# Mutating a minibinder against a plant thioesterase domain

The target is a thioesterase domain-containing protein from the Petrosaviidae, and the sequence shown may be just one domain of it.

Target sequence: MATPSEQQQQVCVAKTKGFFERLGQPIPIAAELPGFYSDLLRSCLKADRIECGRIICSFVVNHAFTNHYNTLHGGAVGCLADAVTMACAKSVAGDVELFVGETSTAYLSASRMNEEVEIDGRVVRKGRRVIVTSVEFRIKKTRRLLYTNHSTLYIMPAAKL

The site combines helical residues (Tyr37 to Leu41, and Gly75, Ala76, Gly78, Cys79 and Asp82) with loop residues (Leu33 to Phe36, His63 to His68, and His73). Facing it is a three-helix minibinder of 72 residues.

Starting binder: SIVRLIFFLLKQMEIVARRAARSSRERRRLLRELRELADELRRAIEELGDEAPGLAERASKAYEKAMDIVNQ

Predicted structure:
């Protein structure tokens, strides 16, 4: 039986799952809405595990995300890290306004076209106004560490008058 | 990085375009904003050159779709 704290965590997880579901779904309604960004992610990013403070995704390196050497672009690594970071933050803070303050990415090894990469995001610290996240990218099959990211997000208080 | 800028522009264009579809009151302002973002995307694609051909192709198609929306 879930405690009150566990019930709140379940709500945050459910909202995070909704975010990933909307990311991967066709745009509803009679007028087709553009999926400029989500169309790029839909075919290659899947959420494997969504828990309070922990988000694990699988990402298949594809042509849209690679340079002409067929390795994953550093800029794309940053964008993927930001997406998982935001999901992590929302899984513990809910639907609040978040603002990325600092981010740092280490590029330890390359990943190539068609490799499946695990993106493992965790909340390292949650304070009243700050969330710190850690994201690791690994080749799913070999567990070889590719990239790491650490980010600090600021929680903007609800507007009060 | 120019790649990171392109991803950011695609995300913002999606947000703005979806809001324009939902709001007739704000539609004109939001379509103007969409045009500005699309113009920035075009310049970013030019700066990208041949560094990431797959992204350039996908971003160019997104630009054309955005301009279709703006010019309707």
């Amino acid at each position: 039986m879930a405690t009150p704290s566990e019930q709140q965590q379940q709500v945050c997880v459910a909202k995070t799952k909704g975010f990933f579901e909307r990311l991967g779904q066709p745009i509803p309604i009679a007028a087709e809405l553009p999926g400029f960004y989500s169309d790029l992610l839909r075919s290659c990013l899947k959420a494997d595990r969504i828990e309070c403070g922990r988000i694990i995704c699988s990402f298949v390196v594809n042509h849209a995300f690679t340079n002409h050497y067929n390795t994953l672009h550093g800029g794309a690594v940053g964008c993927l890290a930001d997406a998982v970071t935001m999901a992590c933050a929302k899984s513990v803070a809910g639907d609040v306004e978040l603002f990325v303050g600092e981010t740092s990415t280490a590029y330890l090894s390359a990943s190539r076209m068609n490799e499946e990469v695990e993106i493992d995001g965790r909340v390292v610290r949650k304070g009243r106004r700050v969330i710190v996240t850690s994201v690791e990218f690994r080749i799913k099959k070999t567990r070889r560490l590719l990239y790491t990211n650490h980010s600090t997000l600021y929680i903007m208080p609800a507007a009060k008058l | 990085s120019i790649v990171r800028l392109i991803f950011f522009l695609l995300k913002q264009m999606e947000i703005v375009a979806r809001r324009a579809a939902r709001s007739s009151r704000e539609r004109r302002r939001l379509l103007r904003e969409l045009r500005e973002l699309a113009d920035e995307l075009r310049r970013a694609i030019e700066e990208l050159g041949d560094e990431a051909p797959g992204l350039a192709e996908r971003a160019s198609k997104a630009y054309e779709k955005a301009m279709d929306i703006v010019n309707q």

All structures and binding effects here come from calculation, with nothing measured in the laboratory. Mutations are always in the binder, and each mutant is compared with its parent, the best design so far.

## Arg4→Asn + Lys11→Met

What happens when helix 1 gives up two positive charges?

Result: Predicted binding is much weaker, and no reliable pose emerges. In the parent, Arg4 forms a salt bridge with target Asp82 and lies against Gly75 and Gly78, while Lys11 rests on target Tyr37. Short, neutral asparagine cannot replace that bridge, a plausible cause, though Met11 may contribute.

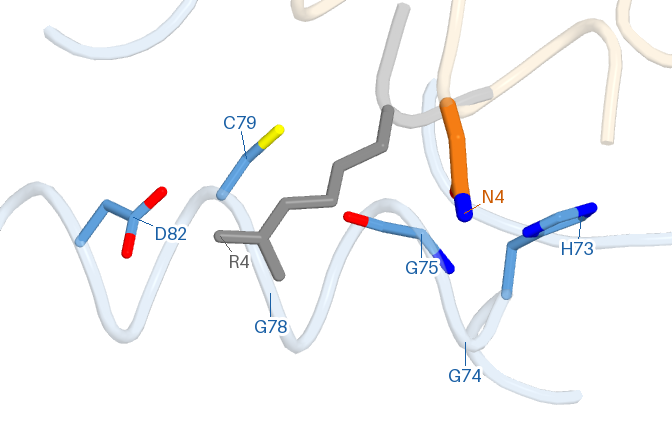
Arg4→Asn near target Gly75, Gly78 and Asp82, with the old side chain gray, the new one orange and target residues blue. Here and below, any dashes link polar atoms that lie close in one sampled model; only those that persist from model to model count as bonds in the text.

## Phe7→Met + Arg18→Tyr

How does helix 1 fare if it loses a ring in one place and gains one in another?

Result: Predicted binding is stronger, and this mutant becomes the parent. Phe7 sits among target Leu40, Phe65, Ala76 and Cys79. Met7 leaves Ala76 but adds Tyr37 and Leu41, perhaps because a flexible chain follows this hydrophobic pocket more closely.

Tyr18 trades arginine's contact with target Leu33 and its hydrogen bond to the Pro34 backbone for packing against Ile27, Pro28 and Ala31. Elsewhere, binder Leu55 gains a backbone hydrogen bond with target Ala64, while binder Gly54 loses its bond to His63. Neither mutation can claim the gain alone.

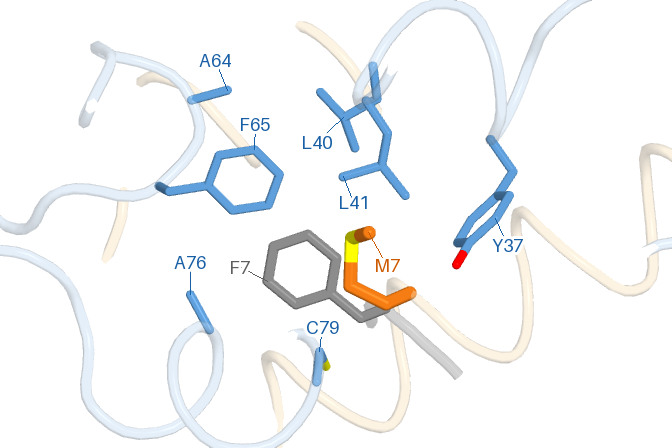
Phe7→Met among target Tyr37, Leu40, Leu41, Phe65, Ala76 and Cys79.

## Leu10→Ala

Can position 10 of helix 1 manage with only a methyl group?

Result: Predicted binding becomes far weaker, leaving no dependable pose. Leu10 lies against the rings of target Phe36 and Tyr37. Alanine is probably too small to cover them, and here a single mutation accounts for the loss.

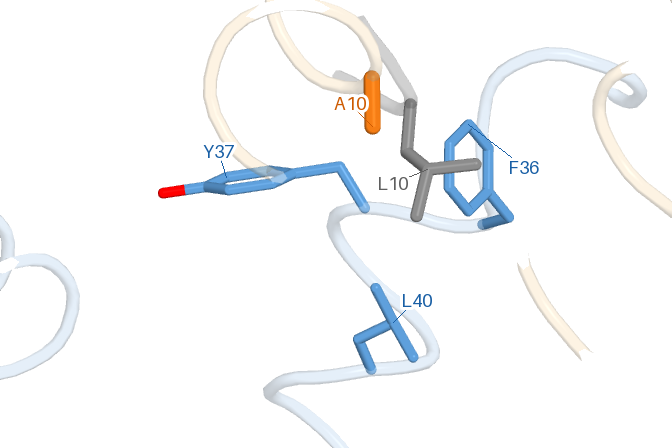
Leu10→Ala beside target Phe36, Tyr37 and Leu40.

## Glu26→Gly

Does it matter if a helix 2 side chain is removed entirely?

Result: Predicted binding is essentially unchanged, so the parent stays. Neither residue makes lasting contact with the target. Glycine tends to loosen helices, but no cost shows here.

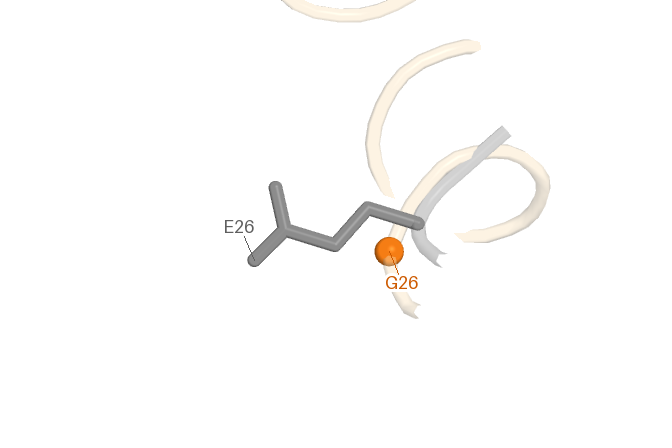
Glu26→Gly, with no target residue near enough to draw.

## Tyr18→Leu + Arg19→Val

What do two branched hydrophobic residues do late in helix 1?

Result: They leave predicted binding much weaker and the pose uncertain. Tyr18 rests on target Ile27, Pro28 and Ala31, whereas Arg19 only grazes Pro26. Leucine may fit that surface poorly, or valine, a poor helix former, may disturb the binder.

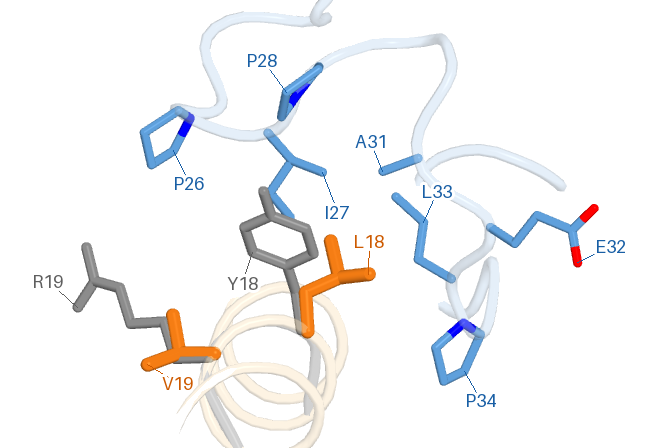
Tyr18→Leu + Arg19→Val, laid onto the parent's pose near target Pro26, Ile27, Pro28 and Ala31.

## Arg58→Trp

What follows when a large aromatic ring replaces a charge in helix 3?

Result: Predicted binding is far stronger, making this the new parent. Arg58 simply lies against target Leu40. Trp58 keeps that contact, adds Asp39 and hydrogen-bonds to the Phe36 backbone, although binder Glu14 stops packing against target Tyr37. Tryptophan seems to suit this spot because it offers both a broad nonpolar face and an NH donor.

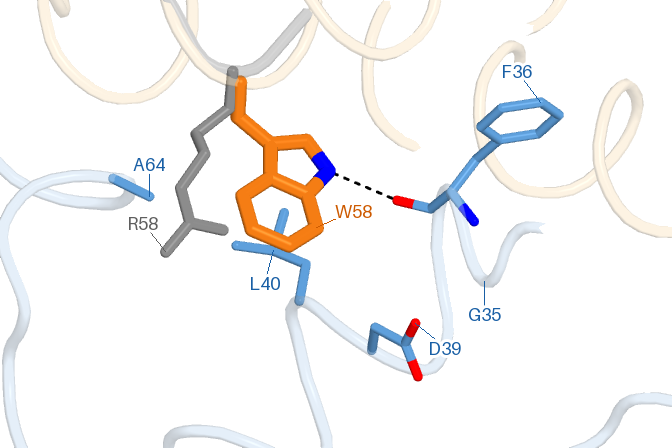
Arg58→Trp beside target Phe36, Asp39 and Leu40.

## Glu14→Ala + Tyr18→Phe

What if helix 1 sheds a carboxylate and a hydroxyl?

Result: Much weaker binding is predicted, without a trustworthy pose. Glu14 hydrogen-bonds to the backbone of target Phe36, Tyr37 and Ser38, and to the Ser38 side chain. Backbone NH groups at the start of a helix welcome a negative charge, which alanine cannot supply. That loss is the likelier cause, but Phe18 is not cleared.

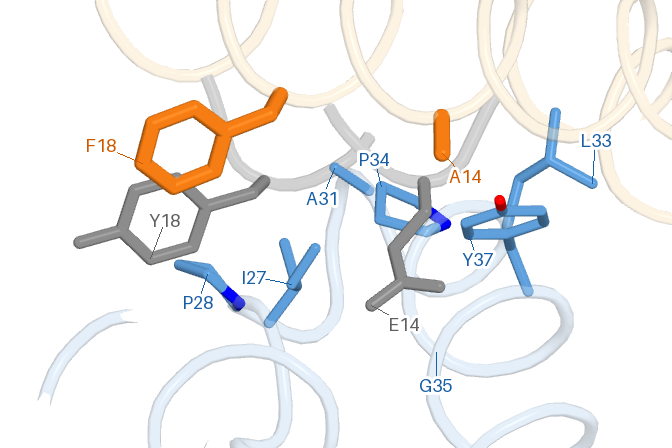
Glu14→Ala + Tyr18→Phe near target Ile27, Pro28, Leu33, Gly35 and Tyr37.

## Glu14→Asp + Leu55→Val

How do side chains one carbon shorter perform in helices 1 and 3?

Result: Predicted binding is far weaker, and the binder has no convincing placement. Aspartate keeps the charge but has less reach toward target Phe36 to Ser38. Valine branches next to the backbone and could disturb the bond between binder position 55 and target Ala64. Either may be responsible.

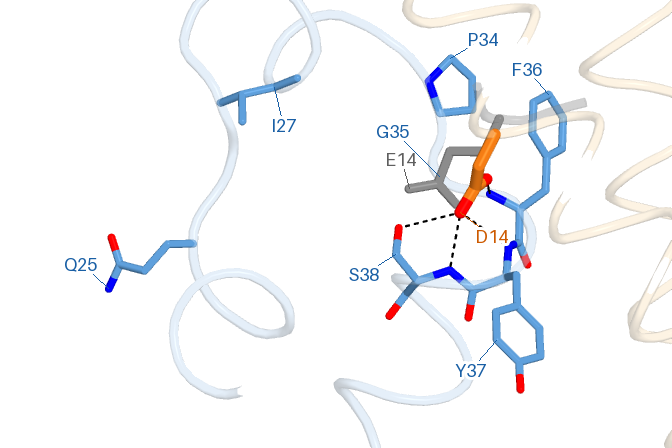
Glu14→Asp near target Gly35, Phe36, Tyr37 and Ser38.

## Leu55→His

What does a polar ring do early in helix 3?

Result: This mutation alone makes predicted binding much weaker. His55 still hydrogen-bonds to the backbone of target Ala64, but leucine's backbone-to-backbone bond is gone. The original geometry, or leucine's nonpolar bulk, may matter more than simply having a hydrogen bond there.

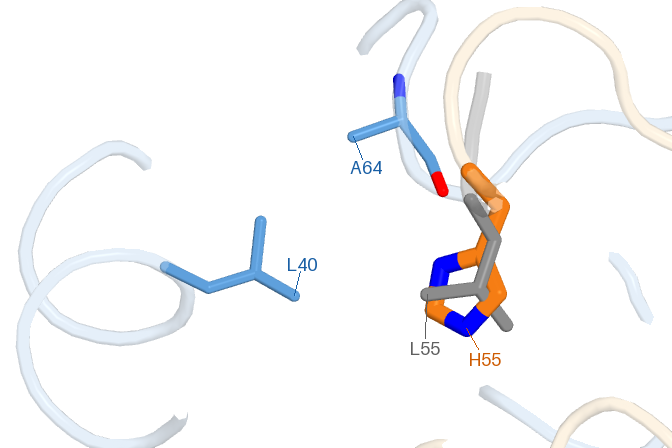
Leu55→His near target Leu40 and Ala64.

## Pro53→Met + Gly54→Ala

How does the start of helix 3 respond to replacing its proline and glycine?

Result: Substantially weaker binding is predicted. Pro53 brushes target His63, Thr66 and His68, while Met53 makes no lasting contact. Ala54 presses on His63 and Ala64, which glycine only skims. Binder Arg4, Lys11 and Glu14 all lose some packing, suggesting that an altered turn or the added methyl shifts the whole binder.

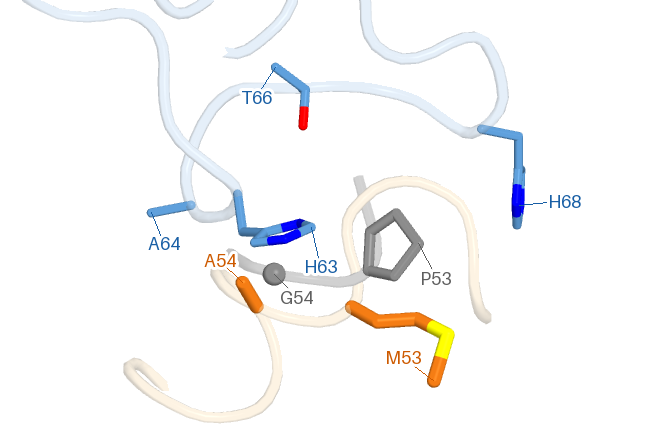
Pro53→Met + Gly54→Ala near target His63, Ala64, Thr66 and His68.

## Glu14→Asp + Tyr18→Phe

What happens when these two conservative substitutions meet in helix 1?

Result: Predicted binding is much weaker. Asp14 preserves the hydrogen bonds to target Phe36, Tyr37 and Ser38 but leaves Gln25 and Ile27. Phe18 keeps only Leu33, and binder Met7 loses target Leu41. The shorter acid may pull the helix out of position to make its bonds, though the effect cannot be separated from that of Phe18.

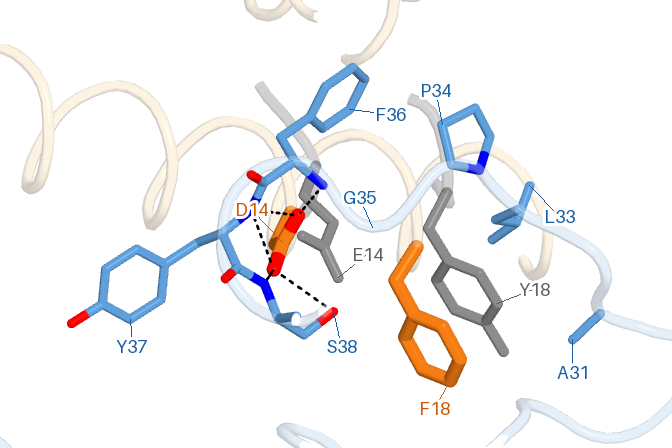
Glu14→Asp + Tyr18→Phe near target Leu33, Phe36, Tyr37 and Ser38.

## Lys11→Gly + Ala62→Leu

What comes of removing bulk from helix 1 and adding it to helix 3?

Result: The modelled complex loses its reliable pose, with far weaker predicted binding. Lys11 lies along target Gln25 and Tyr37, and glycine offers no side chain to do so. Ala62 already touches target Phe36, so leucine may crowd that ring.

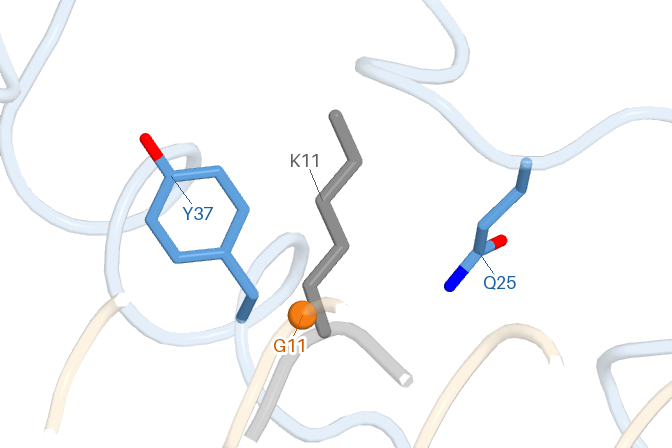
Lys11→Gly near target Gln25 and Tyr37.

## Tyr18→Arg + Leu48→Ile

How does arginine fare back at position 18, alongside a change in helix 2?

Result: Stronger binding is predicted, and the mutant takes over as parent. Arg18 gives up target Ile27, Pro28 and Ala31, keeps Leu33, and both packs against Pro34 and hydrogen-bonds to its backbone. Binder Glu14 and Ala17 also settle onto Pro34, while some packing against target Gln25 and Leu41 disappears.

A closer hold on the Pro34 loop may explain the gain. Position 48 has no lasting target contact with either residue, but isoleucine could act through the binder's fold.

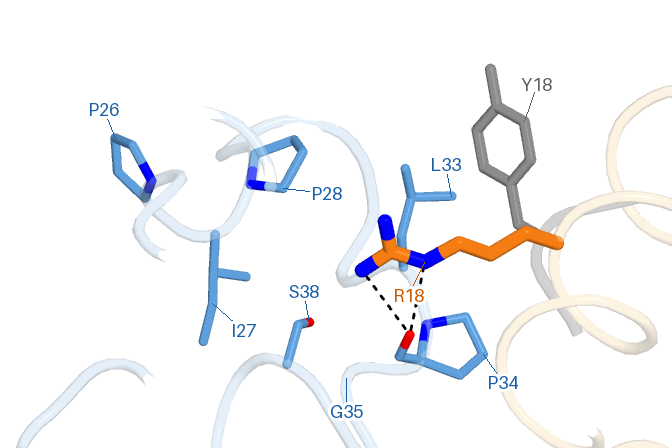
Tyr18→Arg near target Ile27, Pro28, Leu33 and Pro34.

## Glu14→Asn + Glu51→Ser

What if an acid in helix 1 and another in a loop both become neutral?

Result: Predicted binding turns far weaker, with no credible pose. Asparagine lacks the charge and reach that Glu14 brings to target Phe36, Tyr37 and Ser38. Serine may also forfeit the packing of Glu51 against target His73, so the blame remains shared.

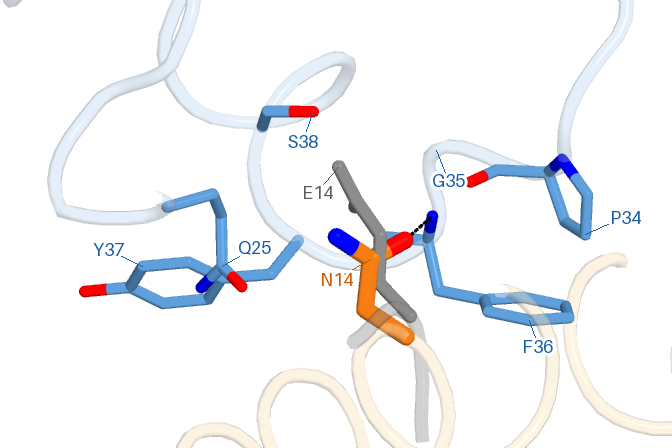
Glu14→Asn near target Pro34, Phe36, Tyr37 and Ser38.

## Ser60→Glu

Does an added negative charge on helix 3 register?

Result: Predicted binding hardly moves, and the parent is retained. Neither serine nor glutamate stays in contact with the target, so the charge presumably faces solvent.

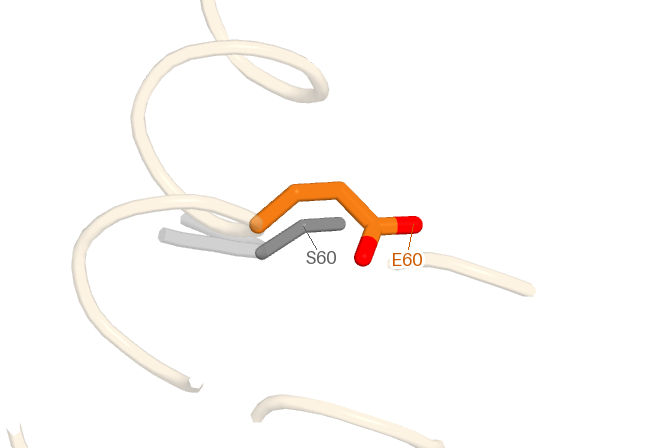
Ser60→Glu, with no target residue within drawing range.

## Glu51→Phe

What does an aromatic ring do in the loop before helix 3?

Result: Predicted binding is about the same, and the mutation is not kept. Phe51 packs against target His73, as glutamate does, and adds a backbone hydrogen bond to it. Binder Pro53 also gains contact with target His68. Extra contacts at this edge bring no evident benefit.

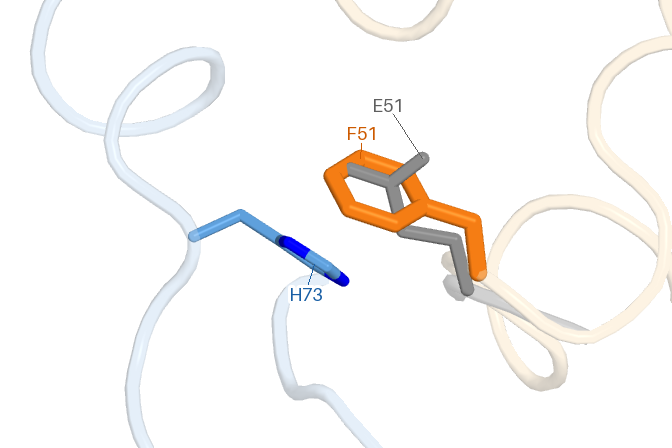
Glu51→Phe beside target His73.

## Glu51→Asp + Ala66→Leu

How does a shorter loop acid combine with a larger helix 3 residue?

Result: The pair gives much weaker predicted binding. Asp51 exchanges packing on target His73 for a backbone hydrogen bond. Leu66, like alanine, only grazes target Phe36. More tellingly, binder Glu14 loses its packing on Pro34 and Phe36 and its bond to the Phe36 backbone. Leucine may nudge that loop, but the contacts do not establish this.

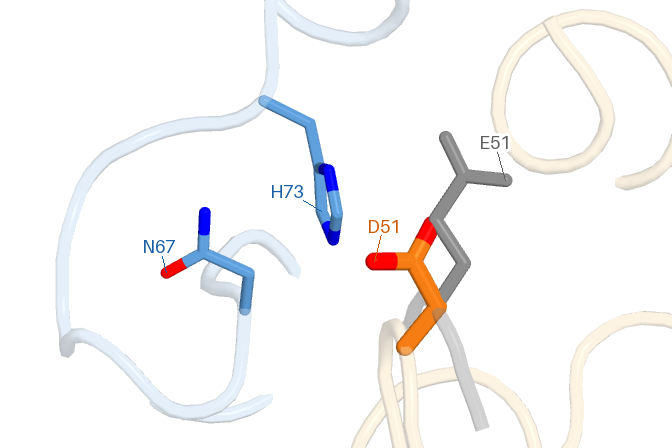
Glu51→Asp near target Asn67 and His73.

## Leu5→Arg + Met7→Phe

What happens when phenylalanine returns to helix 1 with an arginine nearby?

Result: Predicted binding is weaker. Phe7 keeps methionine's contacts with target Tyr37, Leu40, Phe65 and Cys79 and adds Ala76, while neither residue at position 5 engages the target. The contacts do not explain the decline. It fits a preference for Met7, but Arg5 could instead be unsettling the binder.

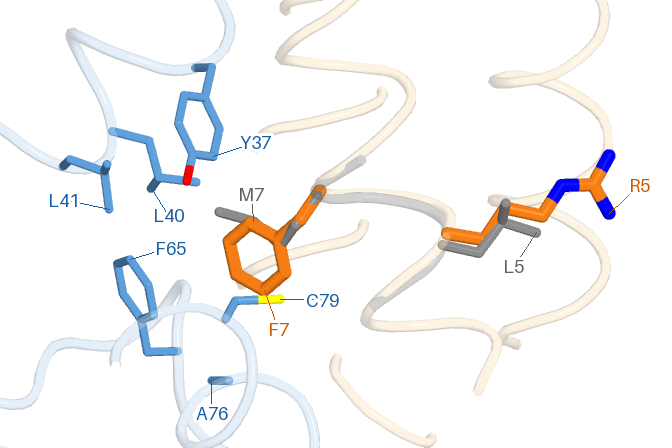
Leu5→Arg + Met7→Phe, with target Tyr37, Leu40, Phe65, Ala76 and Cys79.

## Glu26→Gly + Ala56→Gly

What is the effect of placing a glycine in both helix 2 and helix 3?

Result: No appreciable change in binding is predicted, and the parent stands. Neither position holds a contact with the target, before or after.

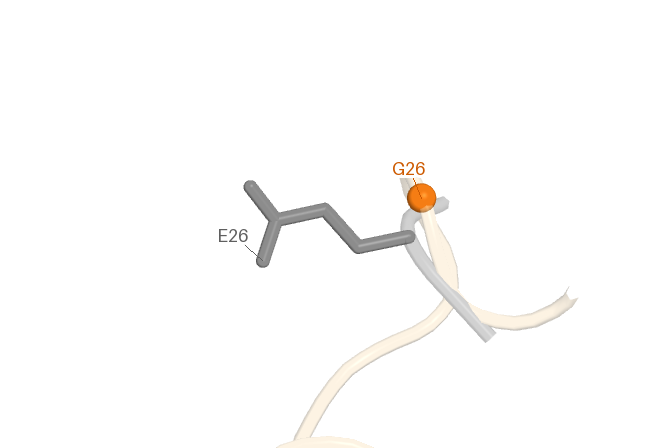
Glu26→Gly, with no target residue close enough to show.

## What does this target want from a binder?

The best design carries Phe7→Met + Leu48→Ile + Arg58→Trp, with position 18 back to its original arginine. Its predicted binding is far stronger than the starting binder's, and its interface is modelled with confidence.

Final binder: SIVRLIMFLLKQMEIVARRAARSSRERRRLLRELRELADELRRAIEEIGDEAPGLAEWASKAYEKAMDIVNQ

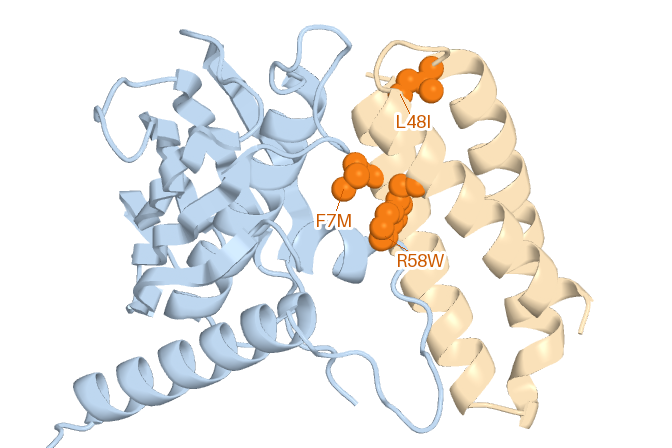
The whole final complex, with the target pale blue, the binder pale orange and side chains that differ from the start as orange spheres.

The predictions favor a binder that surrounds target Phe36 and Tyr37. The clearest evidence comes from single mutations: position 10 needs hydrophobic bulk such as leucine, position 58 benefits from tryptophan's ring and hydrogen bond, and position 55 prefers leucine to histidine.

Paired mutations give less certain guidance. They favor glutamate at 14 to meet the backbone of target Phe36 to Ser38, since every mutant with alanine, aspartate or asparagine there has much weaker predicted binding. They also point to Arg4 opposite target Asp82, flexible Met7 in the hydrophobic pocket, a long Lys11 over Tyr37 and Arg18 at the Pro34 loop.

The computed results argue against shortening these side chains, replacing the binder's Pro53 and Gly54, or enlarging its Ala62 and Ala66 beside target Phe36. Binder positions 26, 56 and 60 tolerate the changes tried, and position 51 accepts phenylalanine without benefit. An added contact is not enough by itself, and the predictions tend to favor designs that preserve the hold on the target from Pro34 to Leu40.